Researcher: How does a nanobody grip a surface crowded with acidic side chains, which prefer to stay in water, mixed with aromatic and aliphatic ones? That is the problem at this site on a Chryseobacterium SMI1/KNR4 family protein.

The target sequence is: MENFVTDRKEFENYKSKIKKLFPDYISFEKNSFNNNFKYFIAFDFDYIFEEIFFEGTISFLNKIKNGKLFFYTIDPSPEDYFFIHFNKYSVFELETNKNYNDFNSIVYKDPGVNTADAIGINSNEISCFSHSDDWAIIGSREWEISIVGFISLEMKEKFLNSFGDNSDIFTSIEQQVNILDDMLNFDNELKADYNELTENYQDRE

The starting nanobody is: QVQLVESGGGLVQAEGSLRLSCLVSGDGFSSNGLGWYRQAPGKQREFVARIGSRGKAEYADSVRGRFTISKDNSKKTLYLQMGSLQPEDTAVYYCRLDSDVPYWGQGTQVTVSS

Backbone model:
């Protein structure tokens, strides 16, 4: 059974959802979450493929009665790269009754023959979402940050509570940037870049 | 058009060193991540090392501590310094530009004899 979307009409529905969540997407640091999103938290991009993130997110989705988790690779392009090379789109869904081994096998599956284009290896920008319009994730390998957006404090609290003790992987954007600066010793150019990102992802009134 | 041309491969004895180069022509060298991948005969192509546009390096566990990825933006050249080479490192090595539409080089052969 093919796990990635192959049907053009189905892909267009996912693409339409992305445009609804992130209208006028330009770049990761510019915060393209639609105007309904008011609250933002961050985590290390690397967690997006990890069991801790998977388990907490599934728990959250079950709590809000949303039965599917969607992964949409923004970069590399699902149309201009993934489809051209593999005749399928770098988009998949997973029902919340699936386990981490099911997720992991999809994320690290080579989409072709003798390529290194598995989602977990090769994705630079990814969105995660459900049928709900009340939360969404966009993550960037280049920025090493993923952002969770929420339309309400209630939704943010439900999300965080679903992670239990593991909720400490989530921080404010500023805290996550400070962690990266401590690790990488940013020069002035990087400090300015990440300051722009931090300013753009402030909670909205 | 973006083109990637690998060079520096060859035959080397075990425990030896080799430096691979990847010259990138066209746009996107400085603004994108770059990586090295390898493919041994009969095996799948595997990740070796990646360097982000901001300079952070990442390595596969099998090469960590032995290989060093670097780049020179002015020369538009990606490097892989390979040390303590073993026969298991024998493969065709490919460079890759991590753009919205990624580009691959044609590869350079590295052969490590015992």
């Amino acid at each position: 059974m093919e796990n990635f979307v192959t049907d053009r009409k189905e892909f267009e529905n996912y693409k339409s959802k992305i445009k609804k969540l992130f209208p006028d997407y330009i770049s990761f640091e510019k915060n393209s979450f639609n105007n309904n999103f008011k609250y933002f938290i961050a985590f290390d991009f690397d967690y997006i493929f990890e069991e801790i993130f998977f388990e907490g997110t599934i728990s959250f989705l079950n709590k809000i009665k949303n039965g599917k988790l969607f992964f949409y690779t923004i970069d590399p392009s699902p149309e201009d790269y993934f489809f051209i090379h593999f005749n399928k789109y770098s988009v998949f869904e997973l029902e919340t009754n699936k386990n981490y081994n099911d997720f992991n096998s999809i994320v690290y599956k080579d989409p072709g023959v003798n390529t290194a284009d598995a989602i977990g290896i090769n994705s630079n920008e990814i969105s995660c979402f459900s049928h709900s319009d009340d939360w969404a994730i966009i993550g960037s390998r280049e920025w090493e940050i993923s952002i969770v957006g929420f339309i309400s404090l209630e939704m943010k609290e439900k999300f965080l509570n679903s992670f239990g003790d593991n909720s400490d992987i989530f921080t404010s954007i500023e805290q996550q940037v400070n962690i990266l600066d401590d690790m990488l010793n940013f020069d002035n150019e990087l400090k300015a870049d990440y300051n722009e990102l931090t300013e753009n992802y402030q909670d909205r009134e | 058009q973006v083109q990637l041309v690998e060079s520096g491969g060859g035959l080397v004895q075990a425990e030896g060193s080799l430096r691979l180069s990847c010259l990138v022509s066209g746009d996107g060298f400085s603004s994108n991540g770059l990586g090295w991948y390898r493919q041994a005969p009969g095996k799948q192509r595997e990740f070796v090392a990646r360097i982000g546009s901001r300079g952070k390096a990442e390595y596969a566990d099998s090469v960590r501590g032995r290989f060093t990825i670097s780049k020179d933006n002015s020369k538009k050249t990606l490097y892989l310094q390979m040390g303590s080479l073993q026969p298991e490192d024998t493969a065709v090595y490919y460079c890759r530009l991590d753009s919205d539409v990624p580009y691959w080089g044609q590869g350079t052969q590295v052969t490590v004899s015992s």

Modeller: All structures and binding effects here are computed predictions, not measurements. Numbering runs sequentially along each chain and follows no antibody scheme.

Researcher: The binder's Val101, in CDR3, rests against target Asp80. Does V101S weaken the interaction?

Modeller: Yes, the predicted interaction weakens, so valine stays. Serine finds no lasting partner, although binder Glu58 gains a salt bridge to target Arg141. Valine's extra bulk probably helps it reach the target.

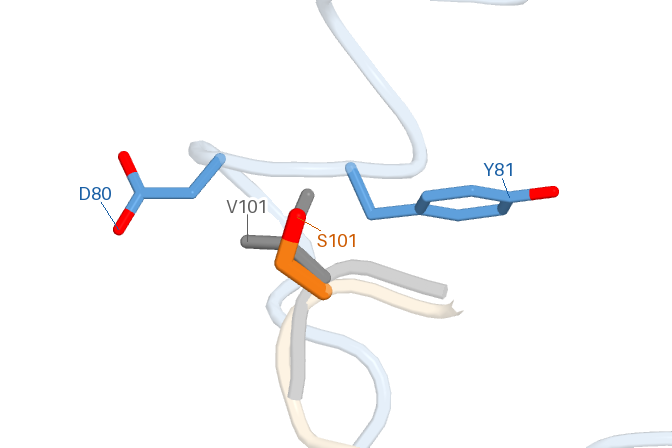
V101S beside target Asp80 and Tyr81, with the old side chain gray, the new one orange and target residues blue. Here and below, any dashes link polar atoms that lie close in one sampled model; the text counts only contacts that most of the models share.

Researcher: Binder Gly52, in CDR2, only grazes target Glu142. Would swapping in G52L be an upgrade?

Modeller: Yes, a predicted upgrade, and it enters the working design. Leucine lies against target Arg141, Glu142 and Glu144, while binder Gln44 gains hydrogen bonds to target Asp110 and the Thr115 backbone. Charged side chains have hydrocarbon stems, and leucine plausibly fills empty space against them.

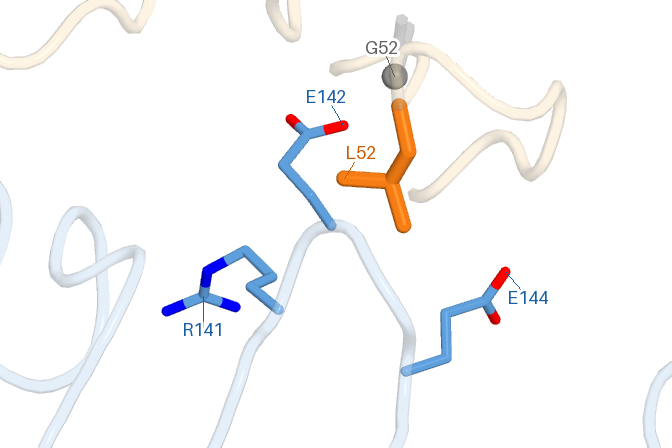
G52L with target Arg141, Glu142 and Glu144.

Researcher: Arg96 in CDR3 forms a salt bridge with target Asp117, and both touches and hydrogen-bonds to target Asn122. Your call on R96K: keep, cut or indifferent?

Modeller: Cut; modelled binding worsens. Lysine keeps the hydrogen bond but loses the salt bridge and packing, and binder Tyr37 and Gln44 each lose a hydrogen bond. Positive charge alone seems insufficient: arginine's longer reach and broad tip can serve two partners.

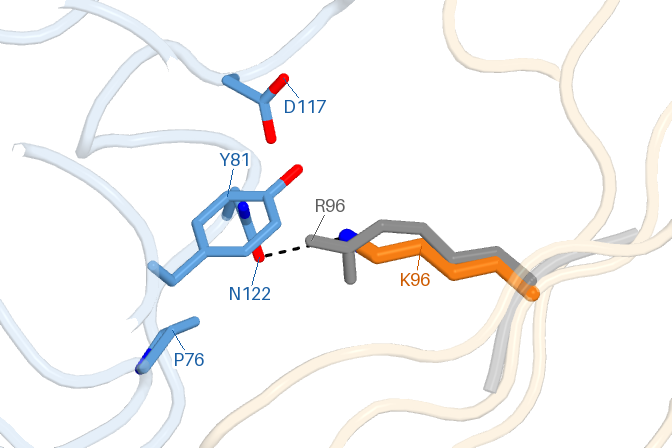
R96K with target Asp117 and Asn122.

Researcher: Arg54 in CDR2 lies against target Trp143, Leu190 and Tyr194. Does the R54Y variant retain, exceed or fall short of the working design's binding?

Modeller: It falls far short in the prediction, with no reliable placement on the target. An aromatic ring might seem suited to those neighbours, but it probably cannot match arginine's flexible shape, and it removes a positive charge beside acidic residues.

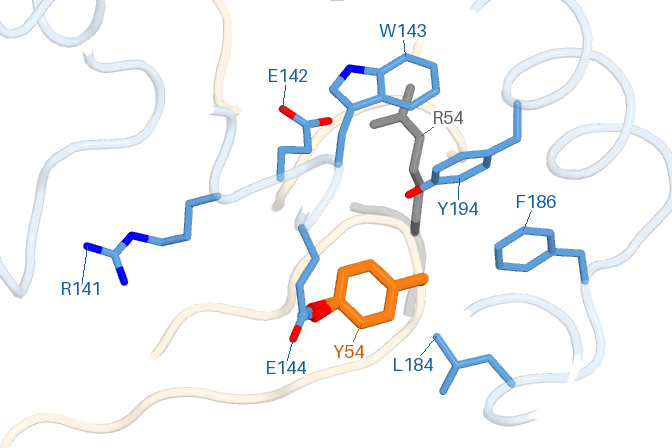
R54Y with target Glu142, Trp143 and Tyr194.

Researcher: What does R54W, replacing that same arginine, do to the strength of the complex?

Modeller: It greatly weakens the modelled complex, again leaving the binding geometry uncertain. A larger ring is apparently no better a substitute, so arginine stays.

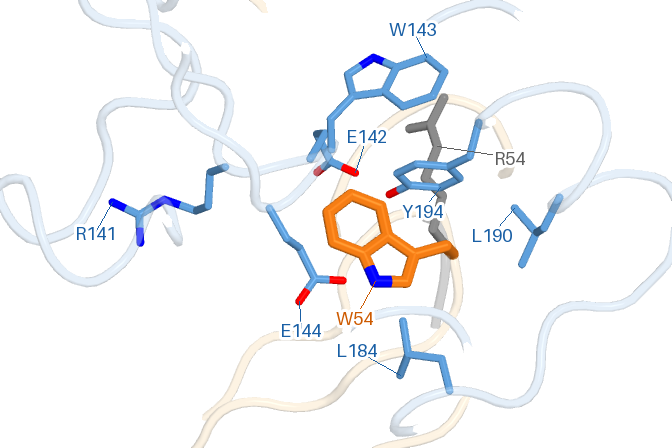
R54W laid onto the earlier design's pose, near target Trp143, Leu190 and Tyr194.

Researcher: Gly33 in CDR1 makes a backbone hydrogen bond to target Glu142, and Pro102 in CDR3 sits against target Pro76 and Tyr81. Does G33K/P102Y weaken the interaction?

Modeller: Yes, the predicted loss is large, and no dependable arrangement emerges. Both mutations add bulk at existing contacts, so crowding is plausible, but neither can be blamed individually.

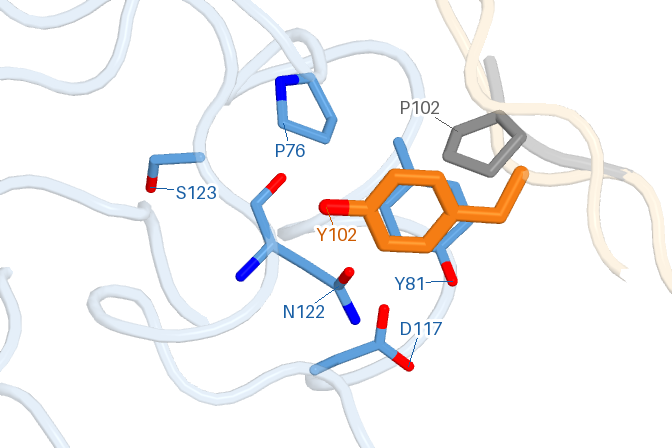
P102Y laid onto the earlier design's pose, near target Pro76, Tyr81 and Asn122.

Researcher: In CDR2, Arg50 hydrogen-bonds to the backbone of target Ile121 and touches target Arg141 despite their like charges. Binder Glu58 pairs with that same target arginine, close to target Asp46. Would R50S/E58D be an upgrade?

Modeller: No, a severe predicted downgrade, without a trustworthy pose. Both side chains get shorter and may no longer reach their partners, though their effects are not separated.

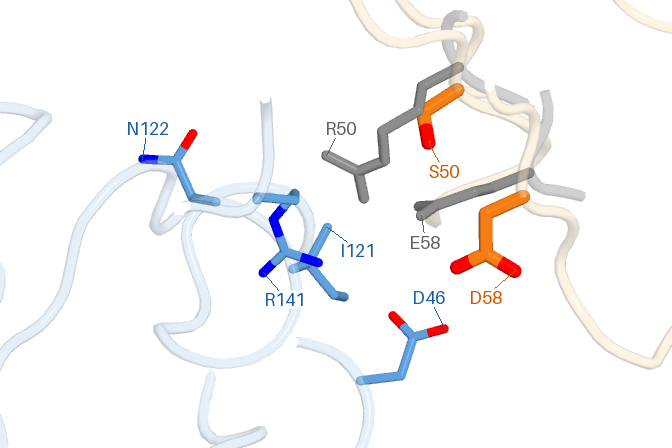
R50S/E58D with target Asp46, Ile121 and Arg141.

Researcher: Binder Leu52 covers target Arg141, Glu142 and Glu144, while binder Arg54 leans on the target's Trp143 patch. Keep, cut or indifferent on L52Y/R54F?

Modeller: Cut; computed binding worsens sharply, and the nanobody has no clear placement. This fits the other aromatic replacements of Arg54, so it says little about tyrosine at position 52.

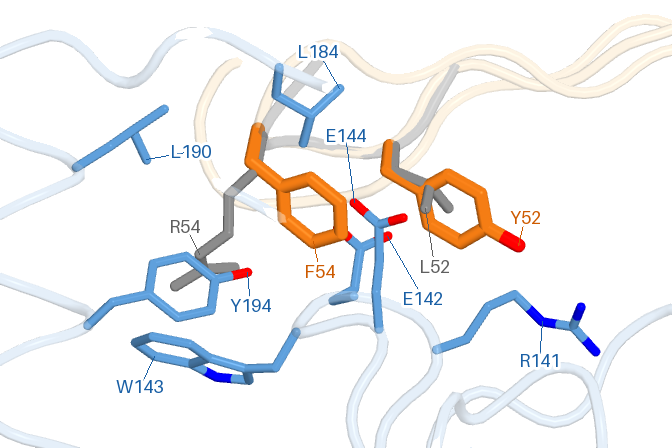
L52Y/R54F laid onto the earlier design's pose, near target Arg141, Trp143 and Tyr194.

Researcher: Ser53 in CDR2 hydrogen-bonds to target Glu142 through both backbone and side chain, and binder Pro102 still touches target Pro76 and Tyr81. Does S53T/P102R retain, exceed or fall short of the working design?

Modeller: It exceeds it in predicted binding, and both mutations carry forward. Threonine keeps both bonds and adds packing on Glu142. Arginine keeps proline's partners and hydrogen-bonds to the backbone and side chain of target Asn122. Binder Arg54 gains a bond to the target's Glu142 backbone, while binder Tyr37 and Gln44 lose hydrogen bonds. Either mutation could account for the gain.

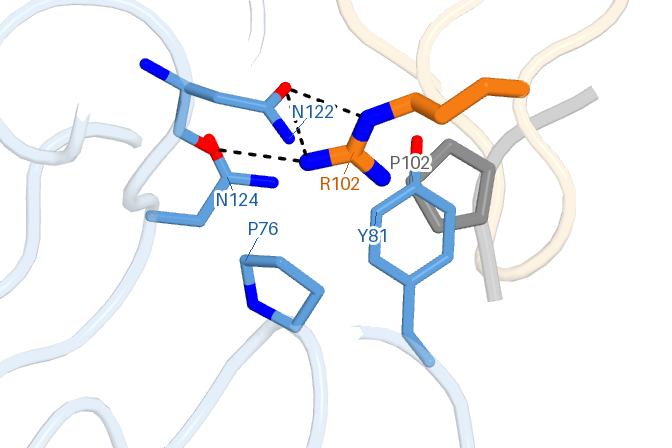
P102R with target Pro76, Tyr81 and Asn122.

Researcher: Binder Arg54 now holds target Glu142 and the Trp143 patch, and binder Arg102 spans target Pro76, Tyr81 and Asn122. What does R54T/R102K do to the complex?

Modeller: It is predicted to weaken it greatly, with no settled binding mode. Threonine lacks arginine's reach and charge, and lysine offers fewer hydrogen-bond donors; either loss may matter.

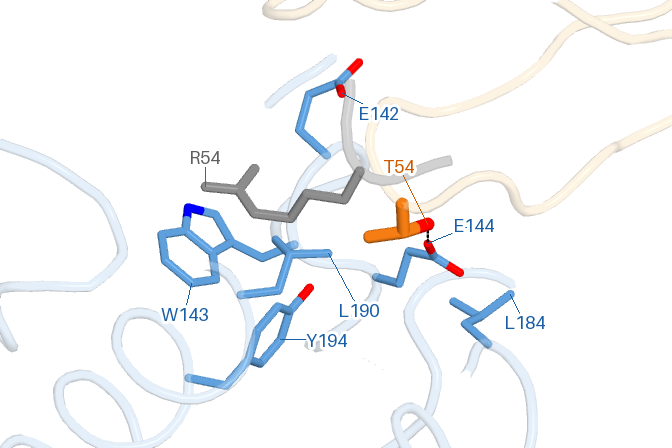
R54T with target Glu142, Trp143, Leu190 and Tyr194.

Researcher: Asn32 in CDR1 just brushes target Glu142, and binder Arg102 has its bonds to target Asn122. Does N32H/R102P weaken the interaction?

Modeller: Yes, the computed interaction is weaker. Histidine remains peripheral, and proline touches target Pro76 and Tyr81 without bonding to Asn122. Binder Tyr37 picks up that asparagine and binder Arg45 meets target Thr115, but binder Arg54 loses its backbone partner. The lost hydrogen bonds may explain this, although histidine could contribute.

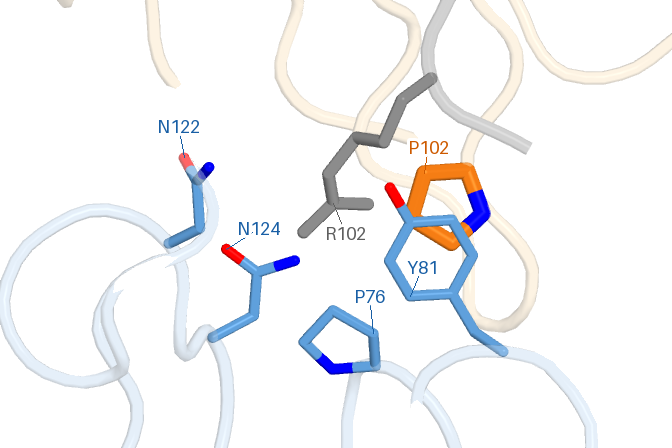
R102P with target Pro76, Tyr81 and Asn122.

Researcher: Asp98 in CDR3 makes only glancing contact with target Asn124. Suppose someone swapped in D98N. Is that an upgrade?

Modeller: No, a large predicted downgrade. Asparagine gains a hydrogen bond to target Glu142, but binder Arg54 loses its bond there, and binder Arg102 lets go of target Pro76 and the Asn122 backbone. Aspartate may help position the binder's loops, which would make it important despite its scant contact.

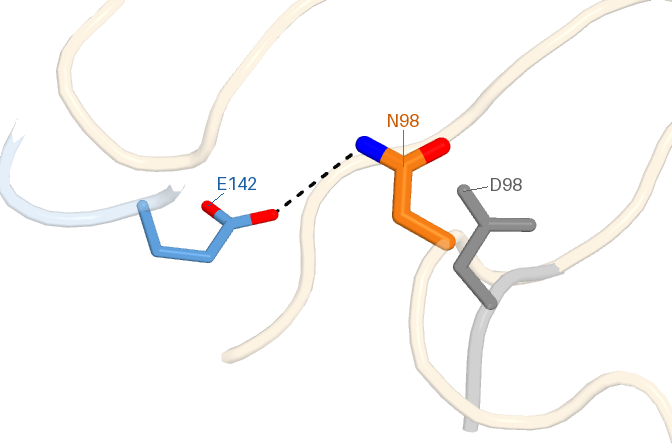
D98N with target Glu142.

Researcher: Binder Leu52 and Glu58 both engage target Arg141, by packing and a salt bridge respectively. Your call on L52P/E58G?

Modeller: Cut; expected binding is much worse, and the pose is too uncertain to read contacts. Proline restricts the backbone while glycine loosens it and removes a charge, so CDR2 may lose its shape.

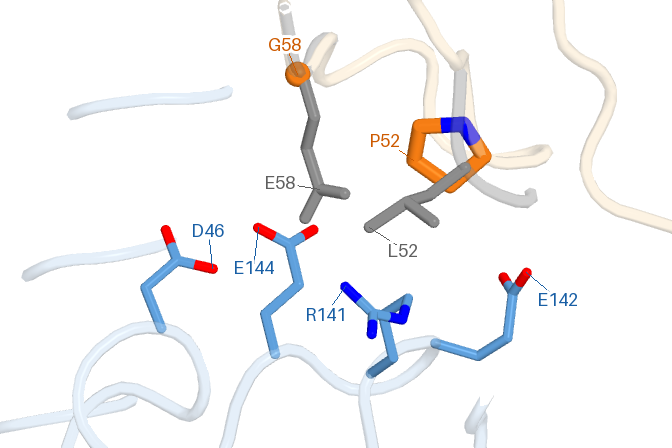
L52P/E58G laid onto the earlier design's pose, near target Asp46, Arg141, Glu142 and Glu144.

Researcher: Lys56 in CDR2 forms salt bridges with target Asp46 and Glu144, and binder Leu52 also touches that glutamate. Does L52G/K56R retain, exceed or fall short of the working design?

Modeller: Its predicted binding falls far short. Arginine keeps both bridges and adds one to target Asp44, but glycine makes no stable contact, and binder Arg102 loses its bond to the target's Asn122 backbone. Since leucine helped on its own, its removal is the likely cost, and the extra salt bridge does not rescue the variant.

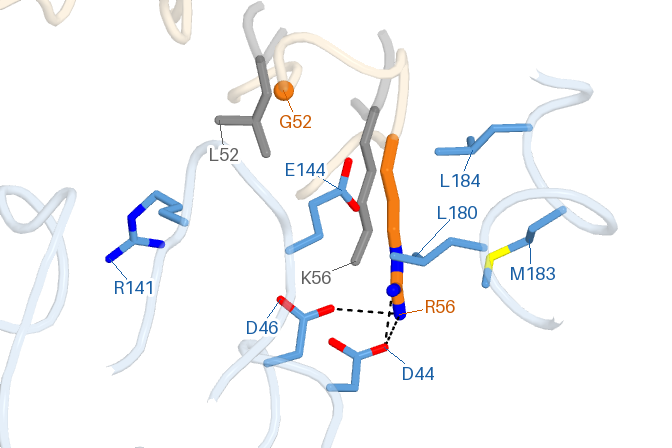
L52G/K56R with target Asp44, Asp46, Arg141 and Glu144.

Researcher: Binder Glu58 is attracted to target Arg141 but sits near the like charge of target Asp46. What does E58V alone do to the complex?

Modeller: It weakens the modelled complex severely, leaving no convincing pose. Any relief from repulsion appears outweighed. Glutamate may balance the charge where binder Arg50 meets target Arg141.

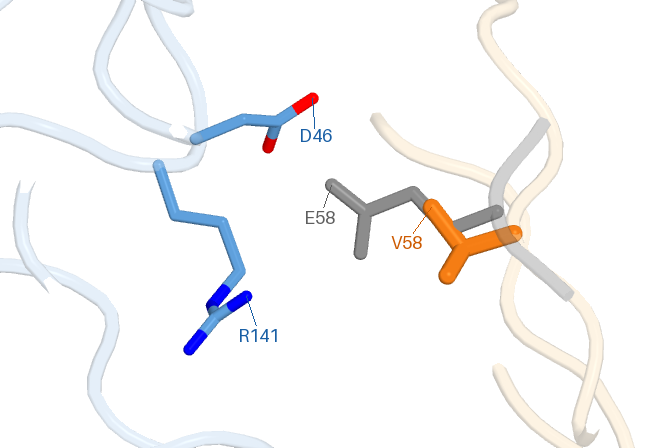
E58V with target Asp46 and Arg141.

Researcher: Binder Leu52 lies across target Arg141, Glu142 and Glu144, whereas binder Asp98 hardly reaches target Asn124. Does L52S/D98S weaken the interaction?

Modeller: Yes, markedly in the prediction, and the docking becomes unclear. Lost packing and a lost aspartate both fit earlier variants, but their shares are unknown.

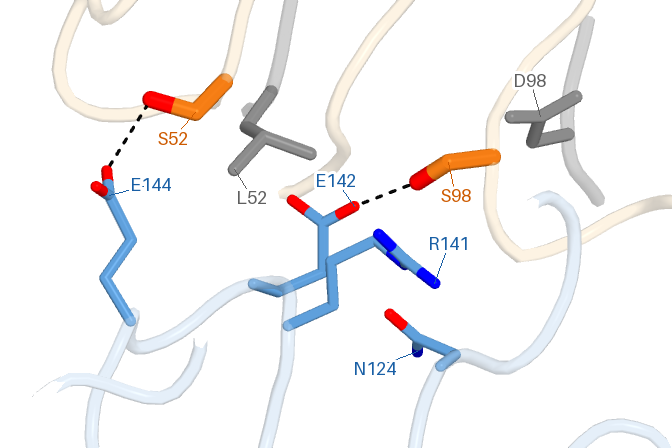
L52S/D98S with target Asn124, Arg141, Glu142 and Glu144.

Researcher: Asp100 in CDR3 skims target Tyr81, while binder Arg102 contacts target Pro76, Tyr81 and Asn122. Would D100H/R102P be an upgrade?

Modeller: Yes, a predicted upgrade, and it becomes the working design. Histidine settles against target Asp75 and Ser77, with a backbone-to-backbone hydrogen bond to the serine. Proline keeps the Pro76 and Tyr81 packing but gives up Asn122. Binder Arg54 gains a salt bridge to target Glu142, and binder Arg45 meets target Thr115 and Ala116. Because R102P also appears in a losing variant, replacing an acid near target Asp75 is a plausible source of the gain, but D100H is never seen alone.

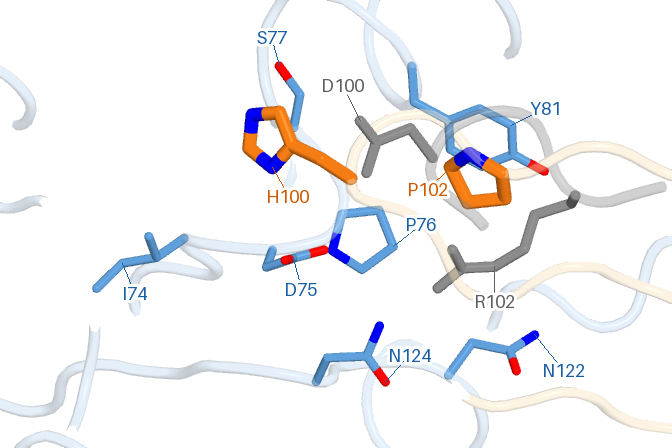
D100H/R102P with target Asp75, Pro76, Ser77 and Tyr81.

Researcher: Binder Pro102 is back against target Pro76 and Tyr81. Keep, cut or indifferent on P102L?

Modeller: Cut; predicted binding drops steeply. Leucine touches the same two residues, yet the salt bridges from binder Arg54 to target Glu142 and binder Arg96 to target Asp117 disappear. Leucine's branched shape may shift how the nanobody sits, in a way that proline and the slimmer arginine do not.

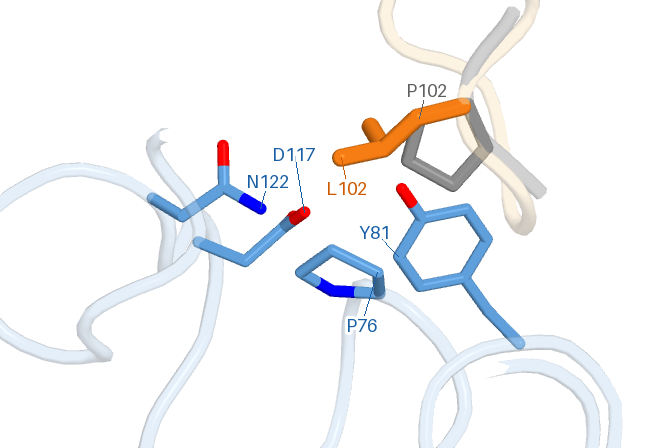
P102L with target Pro76, Tyr81, Asp117 and Asn122.

Researcher: Which design comes out best overall?

Modeller: The one carrying G52L/S53T/D100H, with position 102 back at proline. It has a confidently modelled interface and is predicted to bind far better than the start.

Its sequence is: QVQLVESGGGLVQAEGSLRLSCLVSGDGFSSNGLGWYRQAPGKQREFVARILTRGKAEYADSVRGRFTISKDNSKKTLYLQMGSLQPEDTAVYYCRLDSHVPYWGQGTQVTVSS

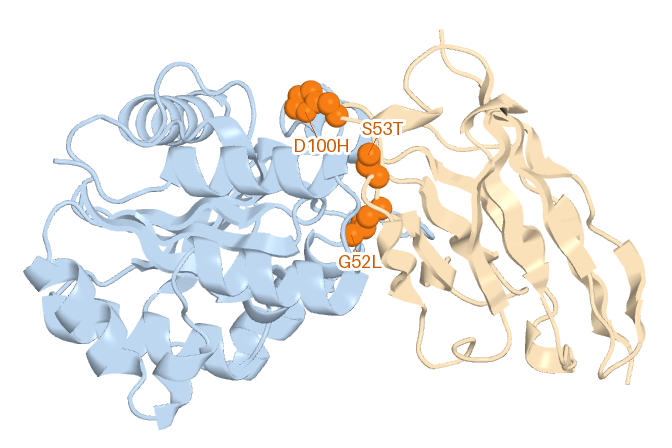
The final complex, with the target pale blue, the binder pale orange and the side chains changed by G52L/S53T/D100H as orange spheres.

Researcher: So what does this target want from a binder?

Modeller: The predictions favor a CDR2 fitted closely to the target's stretch from Arg141 to Glu144. On the binder, that means leucine's aliphatic bulk at 52, a small hydroxyl side chain at 53, and arginine at 54, which combines a salt bridge with packing on target Trp143, Leu190 and Tyr194. Binder Arg50, Lys56 and Glu58 surround that core, and the glutamate is worth keeping even though its salt bridge is absent from the final model.

In CDR3, they favor arginine at 96 for target Asp117 and Asn122, aspartate at 98, and His100, Val101 and Pro102 along the target's stretch from Asp75 to Tyr81. Arginine is also workable at 102.

They argue against aromatic rings at binder position 54, valine at 58, lysine at 96, leucine at 102, shrinking 52 or 101, and neutralizing 98. Even on this acidic surface, the predictions favor side chains whose shape fits, and an added salt bridge is no assurance of a gain when packing is lost.